Researcher: The target is a type II toxin-antitoxin system RelE family toxin from Shinella sp.; the binder is a nanobody, numbered sequentially along its chain.

Target sequence: MKKVIYSKHVLKAFNQMPADDVRRIRSKFLQYASDPASMANNVKRLQGLEYYRLRVGDWRAIFREDGLIVDVIKVARRDTIYKGIPE

Starting nanobody sequence: QVQLQESGGGLVQAGGSLRLSCAASGNTDDIYLTGWYRQAPGKERELVAGIITDGSTVYADSVKGRFTISRDNAKNTVYLQMNSLKPEDTAVYYCAVRVEIDPESFEHFGYWGQGTQVTVSS

Structure prediction before any mutation:
Amino acid sequence: MKKVIYSKHVLKAFNQMPADDVRRIRSKFLQYASDPASMANNVKRLQGLEYYRLRVGDWRAIFREDGLIVDVIKVARRDTIYKGIPE
Amino acid sequence: QVQLQESGGGLVQAGGSLRLSCAASGNTDDIYLTGWYRQAPGKERELVAGIITDGSTVYADSVKGRFTISRDNAKNTVYLQMNSLKPEDTAVYYCAVRVEIDPESFEHFGYWGQGTQVTVSS
């Protein structure tokens, strides 16, 4: 099972979000880390990038992974999450 | 910018031990993950051990129980203690760090050392 890491920016975002939403996002990343196939409908690869997007309600989280680590780098609402993405 | 200097590689007989060091310099305040990767000829680079700012660690199954990653914050140095070495551990070992950057840019946010050769003879 991969380890989930939240960046400093994501931890700051979590502090500004409803606690229930943070709990749901953390739970979905743990589910992904143990059983990626169970999250297939919620995860997609960002076109042209080595990053993925996880959907949880109105929230989106962008992450990358390598071998042992799921590295979560951005969390925002669906209408703002893609700001600043190349393409 | 972060510069990484690996050391401690070499030739050792199977069953032996080596300790790799990764000294970091430059703008190290935003490092949140340091990892040791290895790449054998003809194979993809793989993460073998990592240490996070909260002190938690991860290990590949192939090295668990034999390798230990540790950090000395006073020296900005991360170590990989490699025990019970096997010929299959032969590879170039790379230290890498991940730094916090602007999440809006999705630019490169990691730095790599030049690598140190580990050769385990049977």

Modeller: Every structure and every outcome discussed here comes from computer prediction, not from measurement, so whether any of these designs really binds is unknown.

Researcher: The starting design is the first parent. What does Tyr32Arg + Leu33Phe + Ile52Val + Phe109Tyr do?

Modeller: The modelled interaction stays about the same, so the parent is kept. In CDR1, Tyr32 lies against the target's Ile5 and Asp71 and hydrogen-bonds to Asp71; Arg32 swaps that for a salt bridge to Asp71. Phe33 still covers Ile69, and Val52 in CDR2 still touches Lys3 and Ile5. Tyr109 in CDR3 loses Phe109's contact with Tyr51. Gains and losses may simply offset each other.

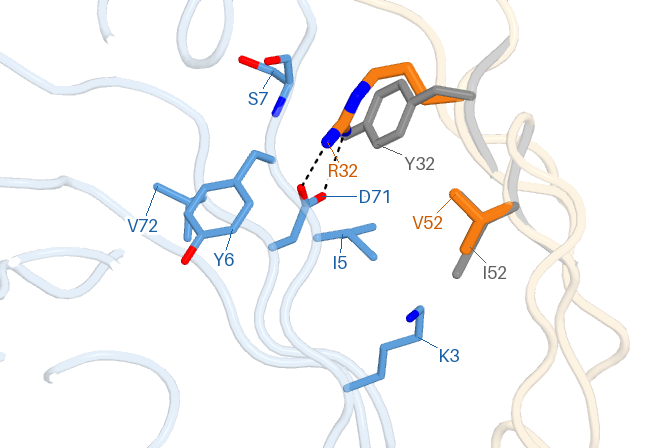
Tyr32Arg and Ile52Val beside the target's Lys3, Ile5, Ser7 and Asp71, with the old side chains gray, the new ones orange and the target's residues blue. Only one of the repeated predictions is pictured each time, with dashes for its possible hydrogen bonds; a bond that most other predictions lack is treated as absent in the text.

Researcher: And Tyr32Arg + Ile52Val + Phe106Ile?

Modeller: No real change again, and the parent stays. Arg32 and Val52 behave as before. In CDR3, Phe106 sits among the target's Tyr51, Ile62, Ile73 and Ile85; Ile106 keeps all four and adds Lys74. One greasy side chain replaces another, which probably explains the small effect.

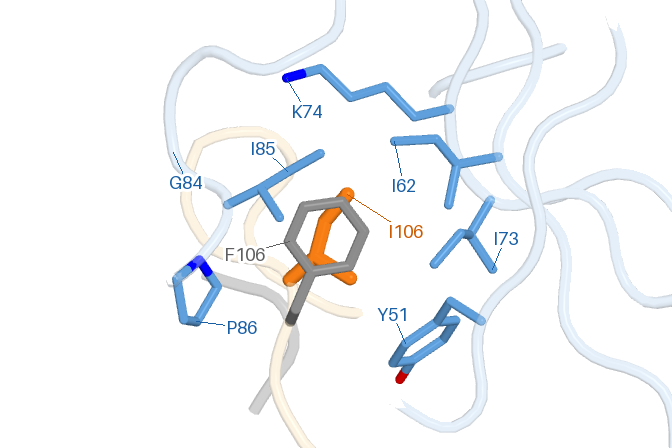
Phe106Ile beside the target's Tyr51, Ile62, Ile73, Lys74 and Ile85.

Researcher: What about Tyr32Arg + Leu33Phe + Gly110Asp?

Modeller: The modelled interaction gets stronger, and all three edits carry forward into a new parent. Arg32 again forms the salt bridge to the target's Asp71, and Phe33 rests on Ile69. Gly110, late in CDR3, touches nothing on the target, whereas Asp110 forms a salt bridge with Arg64. The first two edits brought no gain in the first mutant, so the new charge pair is a likely contributor, though Asp110 is not tested alone.

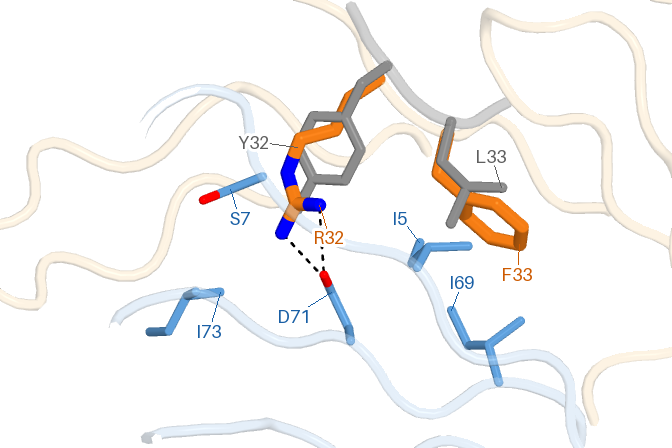
Tyr32Arg and Leu33Phe beside the target's Ile5, Ser7, Ile69, Asp71 and Ile73.

Researcher: On this parent, how does Arg32Ser + Glu104Tyr + Phe106Leu fare?

Modeller: The modelled interaction gets far weaker, so the parent stands. Ser32 no longer reaches the target, and the salt bridge to Asp71 goes with it. Tyr104, in CDR3, only grazes Lys74 and Lys83. Leu106 still touches Tyr51, Ile62 and Ile85 but leaves Lys74 and Pro86. Losing a charge pair is a plausible cause, but the three edits can't be separated.

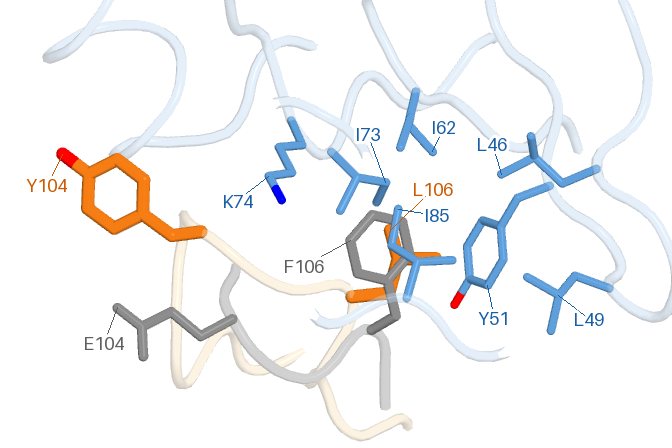
Phe106Leu and Glu104Tyr beside the target's Tyr51, Ile62, Ile73, Lys74 and Ile85.

Researcher: Now a single edit, Phe106Trp.

Modeller: This makes the modelled interaction stronger, and Trp106 joins the parent. Phe106 touches the target's Tyr51, Ile62, Lys74, Ile85 and Pro86. Trp106 keeps those and extends to Leu46, Leu49, Tyr82 and Gly84, while its side chain hydrogen-bonds to the backbone of Lys83. A larger aromatic surface that can also hydrogen-bond seems to suit this pocket.

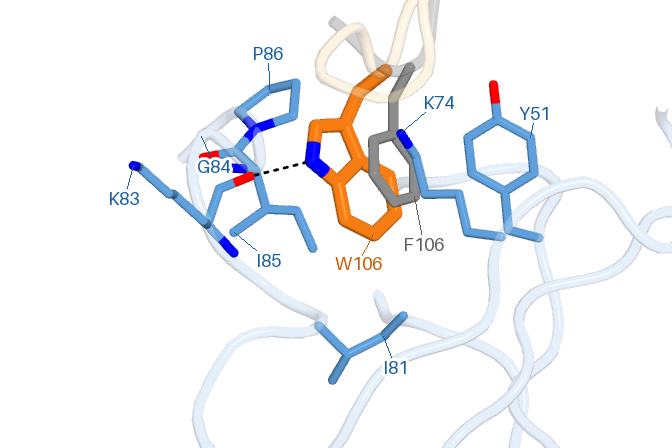
Phe106Trp beside the target's Tyr51, Lys74, Lys83, Gly84, Ile85 and Pro86.

Researcher: With Trp106 in the parent, what follows from Ile101Val + Trp106Ile + Glu107Thr + His108Pro, all in CDR3?

Modeller: A weaker modelled interaction; none of the four is kept. Ile106 holds on to the target's Tyr51, Ile62, Ile73 and Ile85 but gives up Leu46, Leu49, Tyr82 and the bond to Lys83's backbone. Val101 loses Ile73, and Pro108 loses His108's hydrogen bond to Tyr51. Thr107 remains marginal. The smaller side chain at 106 probably matters, but the mutant doesn't isolate it.

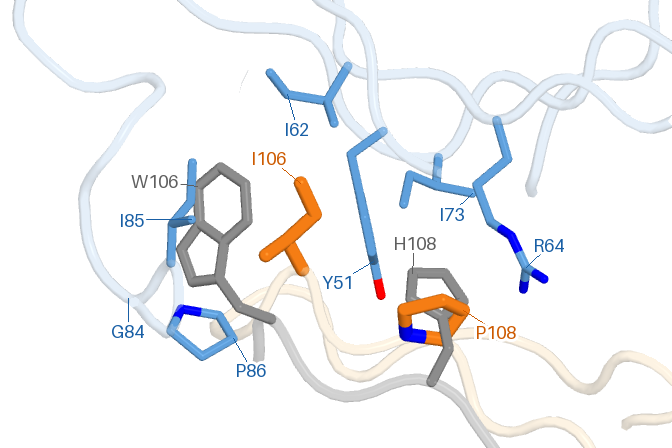
Trp106Ile and His108Pro beside the target's Tyr51, Ile62, Arg64, Ile73 and Ile85.

Researcher: Next, Phe33Tyr + Ser56Arg + Trp106Glu.

Modeller: Far weaker, by prediction, and the parent is unchanged. Two edits add contacts: Tyr33 hydrogen-bonds to the target's Asp66, and Arg56 in CDR2 to the backbone of Val4. Glu106, however, only brushes Pro86, so nearly all of Trp106's contacts vanish. A charged side chain is likely a poor substitute for a large aromatic one here.

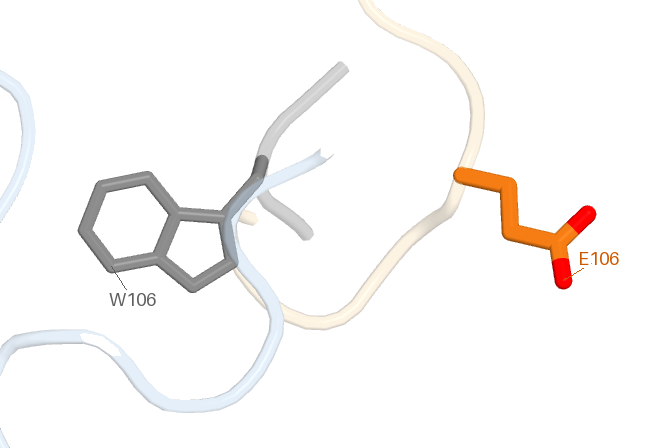
Trp106Glu, with the old binder laid onto the new pose; no target residue is close enough to be drawn.

Researcher: And Ile101Val + Trp106Leu + His108Pro?

Modeller: The modelled interaction weakens, so the parent remains. Leu106 still meets the target's Tyr51, Ile62, Ile73 and Ile85 but not Leu46, Leu49, Tyr82 or Lys83. Val101 and Pro108 make only slight contact, and His108's hydrogen bond to Tyr51 is gone. Leucine is greasy but smaller than tryptophan, which may be part of the reason.

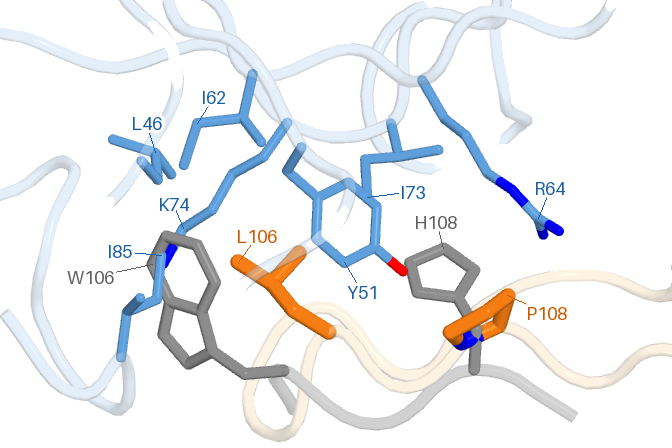
Trp106Leu and His108Pro beside the target's Leu46, Tyr51, Ile62, Arg64 and Ile85.

Researcher: What of Phe33Leu + Ser56Ala + Glu100Gln?

Modeller: The prediction is a far weaker interaction, and the parent holds. Leu33 keeps the target's Ile69 but drops Ile5. Ala56 changes little. In CDR3, Glu100 lies against Lys8 and hydrogen-bonds to its backbone; Gln100 hardly meets Lys8. Removing a negative charge beside a lysine could well hurt, though Phe33Leu may share the blame.

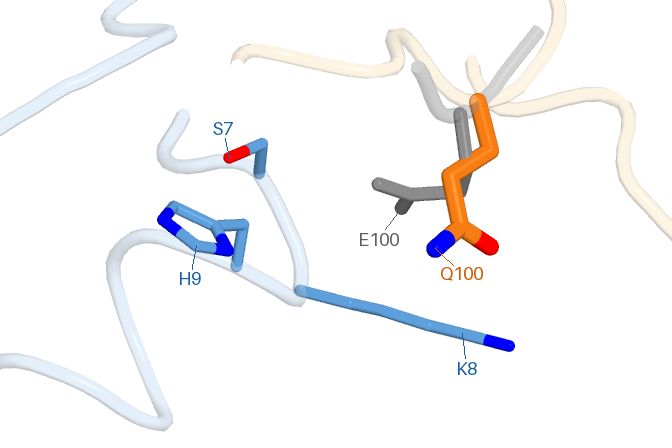
Glu100Gln beside the target's Ser7, Lys8 and His9.

Researcher: Then Ile52Thr + Ser56Gly + Pro103Tyr + Asp110Ser?

Modeller: Much weaker in the model, so nothing carries over. Tyr103, in CDR3, gains the target's Ser7 and Ile73 and keeps His9. Against that, Ser110 loses the salt bridge to Arg64, and Thr52 has only slight contact with Lys3 and Ile5. Gly56 matters little by its contacts. The lost charge pair is a reasonable suspect, but not a proven one.

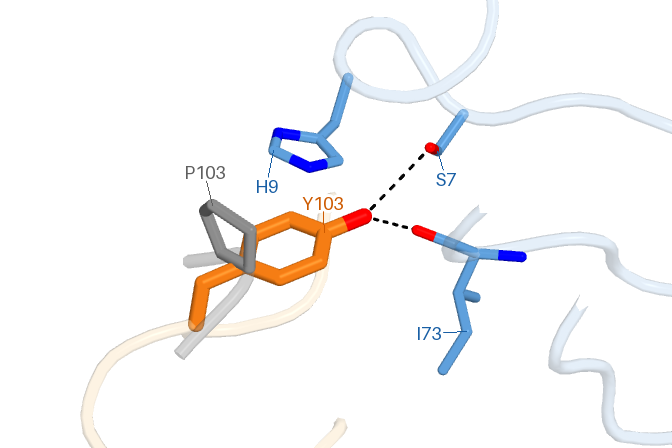
Pro103Tyr, with the old binder laid onto the new pose, beside the target's Ser7, His9 and Ile73.

Researcher: How about Phe33Leu + Ser56Gly + Arg98Phe + Glu100Gln?

Modeller: Again the modelled interaction gets far weaker, and the parent stays. Arg98, at the start of CDR3, has salt bridges to the target's Asp66 and Asp71; Phe98 has neither and rests on Arg64 instead. Gln100 loses Lys8, Leu33 loses Ile5, and Gly56 touches nothing. An uncharged ring can't pair with those acids, which probably contributes.

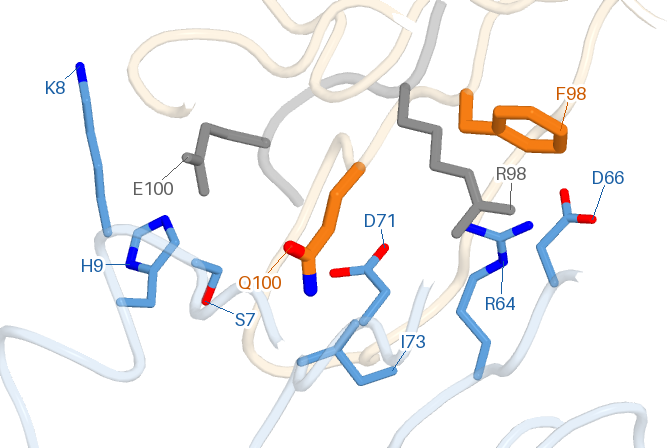
Arg98Phe and Glu100Gln beside the target's Lys8, Arg64, Asp66 and Asp71.

Researcher: A single edit again: His108Lys.

Modeller: The modelled interaction holds about level, and the parent is retained. His108 hydrogen-bonds to the target's Tyr51 and also touches Arg64. Lys108 leaves both and lies along Glu50. Its positive charge near that acid may make up for what is lost.

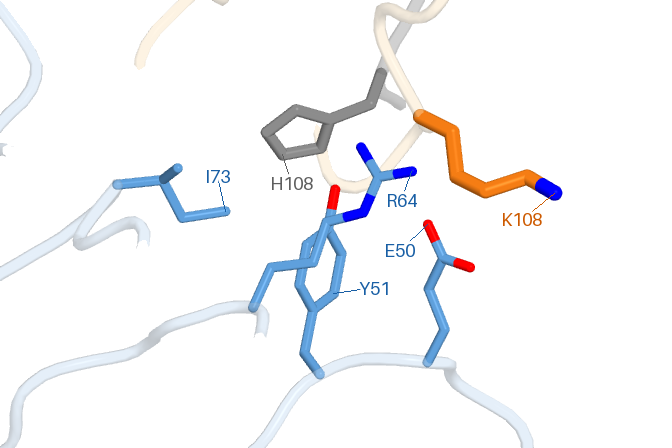
His108Lys beside the target's Glu50, Tyr51, Arg64 and Ile73.

Researcher: Arg98Tyr + Trp106Ile + Asp110Ile?

Modeller: Far weaker in the model; the parent stands. Tyr98 still hydrogen-bonds to the target's Asp66 and Arg64, but the salt bridges to Asp66 and Asp71 are gone. Ile110 also loses the one to Arg64, and Ile106 covers less of the pocket than Trp106. Lost charge pairs are a likely factor, shared among edits.

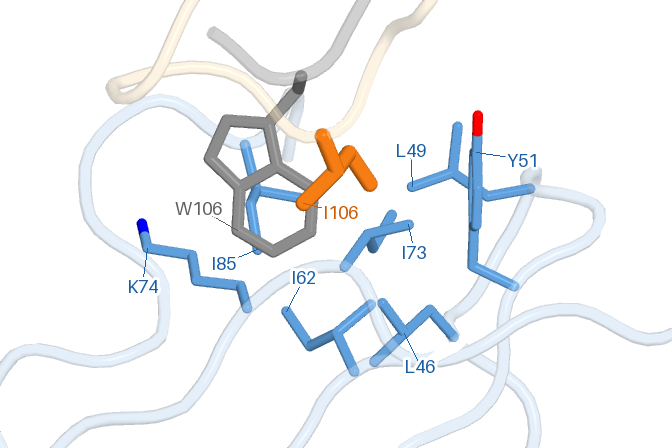
Trp106Ile beside the target's Leu46, Leu49, Tyr51, Ile62, Ile73 and Ile85.

Researcher: Phe33Trp + Ser56Ile + Arg98Val + Trp106Tyr?

Modeller: This too is predicted to be far weaker, leaving the parent as it is. Trp33 adds the target's Asp66, and Ile56 makes fuller contact with Lys3. Yet Val98 has no salt bridge, and Tyr106 gives up Leu46, Leu49 and Tyr51 while hydrogen-bonding to Lys74 and the backbone of Ile81. The extra contacts evidently don't compensate.

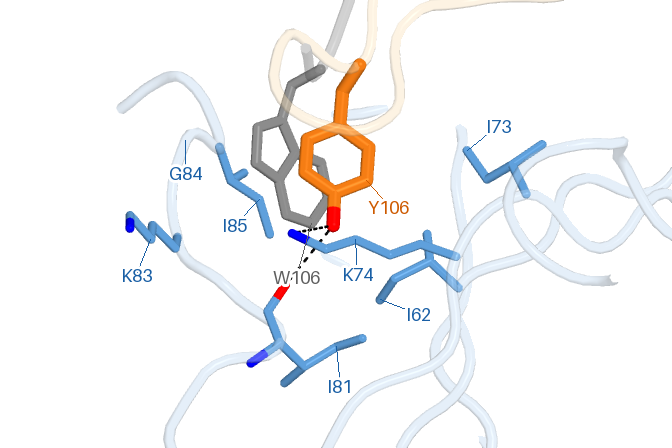
Trp106Tyr beside the target's Ile62, Ile73, Lys74, Ile81, Gly84 and Ile85.

Researcher: And Ile52Val + Glu107Thr + Asp110Ile?

Modeller: The modelled interaction gets weaker, so the parent is kept. Ile110 only skims the target's Arg64, where Asp110 has a salt bridge. Val52 touches Lys3 and Ile5 more lightly, and Thr107 is as marginal as Glu107. The missing charge pair is the clearest loss, though not an isolated one.

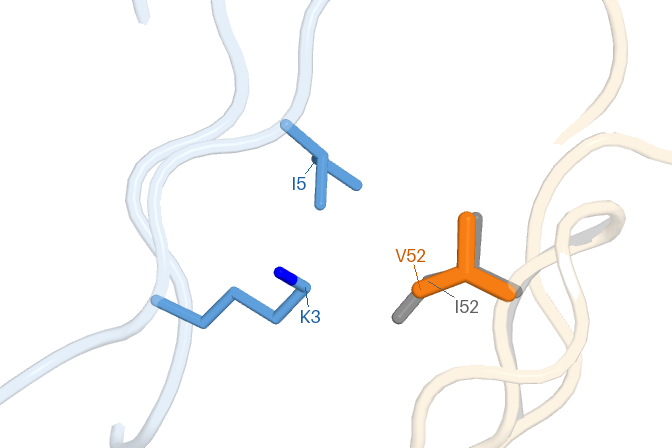
Ile52Val beside the target's Lys3 and Ile5.

Researcher: What does Trp106Tyr do alone?

Modeller: It makes the modelled interaction far weaker, and Trp106 stays. Tyr106 hydrogen-bonds to the target's Lys74 and the backbone of Ile81, but loses Leu46, Leu49, Tyr51, Tyr82 and Pro86. So this edit is damaging by itself, perhaps because the smaller ring covers less greasy surface.

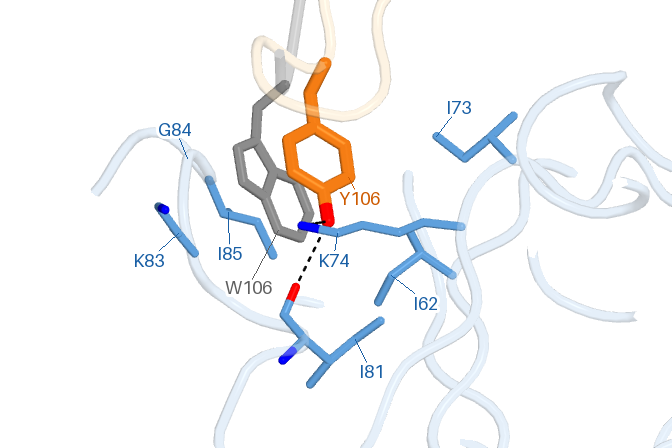
Trp106Tyr alone beside the target's Ile62, Ile73, Lys74, Ile81, Gly84 and Ile85.

Researcher: And Trp106Ile alone?

Modeller: Weaker as well, though not as severely; the parent remains. Ile106 keeps the target's Tyr51, Ile73, Ile85 and Pro86 but loses Leu46, Leu49, Ile62, Tyr82 and the bond to Lys83's backbone. Smaller size again fits the result.

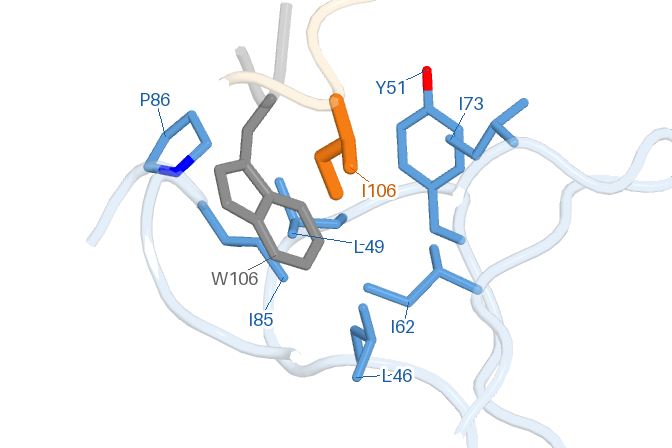
Trp106Ile alone beside the target's Leu46, Leu49, Tyr51, Ile73, Ile85 and Pro86.

Researcher: Arg32His, also on its own?

Modeller: The modelled interaction weakens, and Arg32 is retained. His32 still touches and hydrogen-bonds to the target's Asp71, but the salt bridge is gone. Histidine is often uncharged at neutral pH, so a weaker attraction to the acid is plausible.

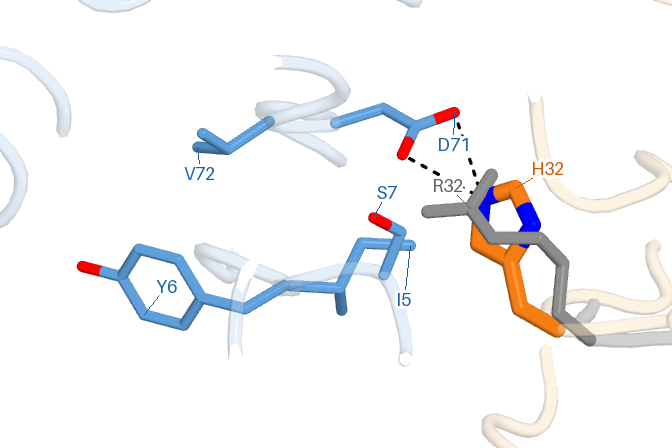
Arg32His beside the target's Ile5, Ser7, Asp71 and Val72.

Researcher: Arg98Lys + Ile101Gln + Asp102Pro + Glu104Asp, all in CDR3?

Modeller: The modelled interaction gets stronger, and all four edits enter the parent. Lys98 keeps the salt bridge to the target's Asp66, gives up the one to Asp71 and gains Ile69. Gln101 keeps its backbone hydrogen bond to His9 but leaves Ile73. Pro102 and Asp104 have only slight contacts. These changes don't explain the gain, and no single edit can be credited.

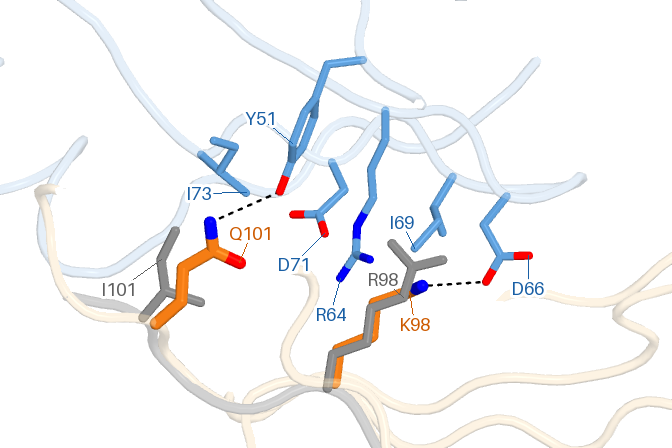
Arg98Lys and Ile101Gln beside the target's Arg64, Asp66, Ile69, Asp71 and Ile73.

Researcher: Which design comes out best overall?

Modeller: This latest parent, predicted to bind far more strongly than the start. It carries Tyr32Arg + Leu33Phe + Arg98Lys + Ile101Gln + Asp102Pro + Glu104Asp + Phe106Trp + Gly110Asp.

Final nanobody sequence: QVQLQESGGGLVQAGGSLRLSCAASGNTDDIRFTGWYRQAPGKERELVAGIITDGSTVYADSVKGRFTISRDNAKNTVYLQMNSLKPEDTAVYYCAVKVEQPPDSWEHFDYWGQGTQVTVSS

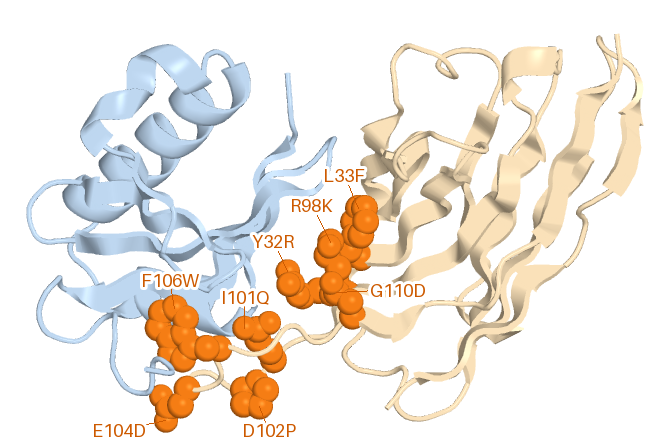
The whole final complex, with the target pale blue, the binder pale orange and the side chains that differ from the start as orange spheres.

Researcher: So what does this target want from a binder?

Modeller: The predictions favor, most clearly, a tryptophan at 106, filling the greasy pocket around the target's Tyr51, Ile62, Ile85 and Pro86. Phenylalanine is weaker there, and isoleucine and tyrosine each lose ground when tested alone. Leucine and glutamate appear only in losing combinations.

Charge comes next. Arginine at 32 suits Asp71, and histidine alone is weaker. At 98, a positive side chain facing Asp66 looks best: arginine and lysine both appear in strong designs, while phenylalanine, tyrosine and valine appear only in far weaker mutants, always with other edits. Aspartate at 110, opposite Arg64, is favored with similar doubt, since serine and isoleucine were never tried there alone. Glutamate at 100, by Lys8, also seems worth keeping over glutamine.

At 33, phenylalanine against Ile5 and Ile69 is the safe choice, though its own effect is never isolated. At 52, a greasy side chain fits beside Ile5; valine is tolerated in some combinations, while threonine appears only in a far weaker one. Position 108 is more forgiving, accepting histidine or lysine, with proline seen only in weaker mutants.

What to avoid, then, is shrinking or charging the side chain at 106, or removing charges that face opposite charges on the target. New contacts elsewhere didn't rescue the mutants that did so.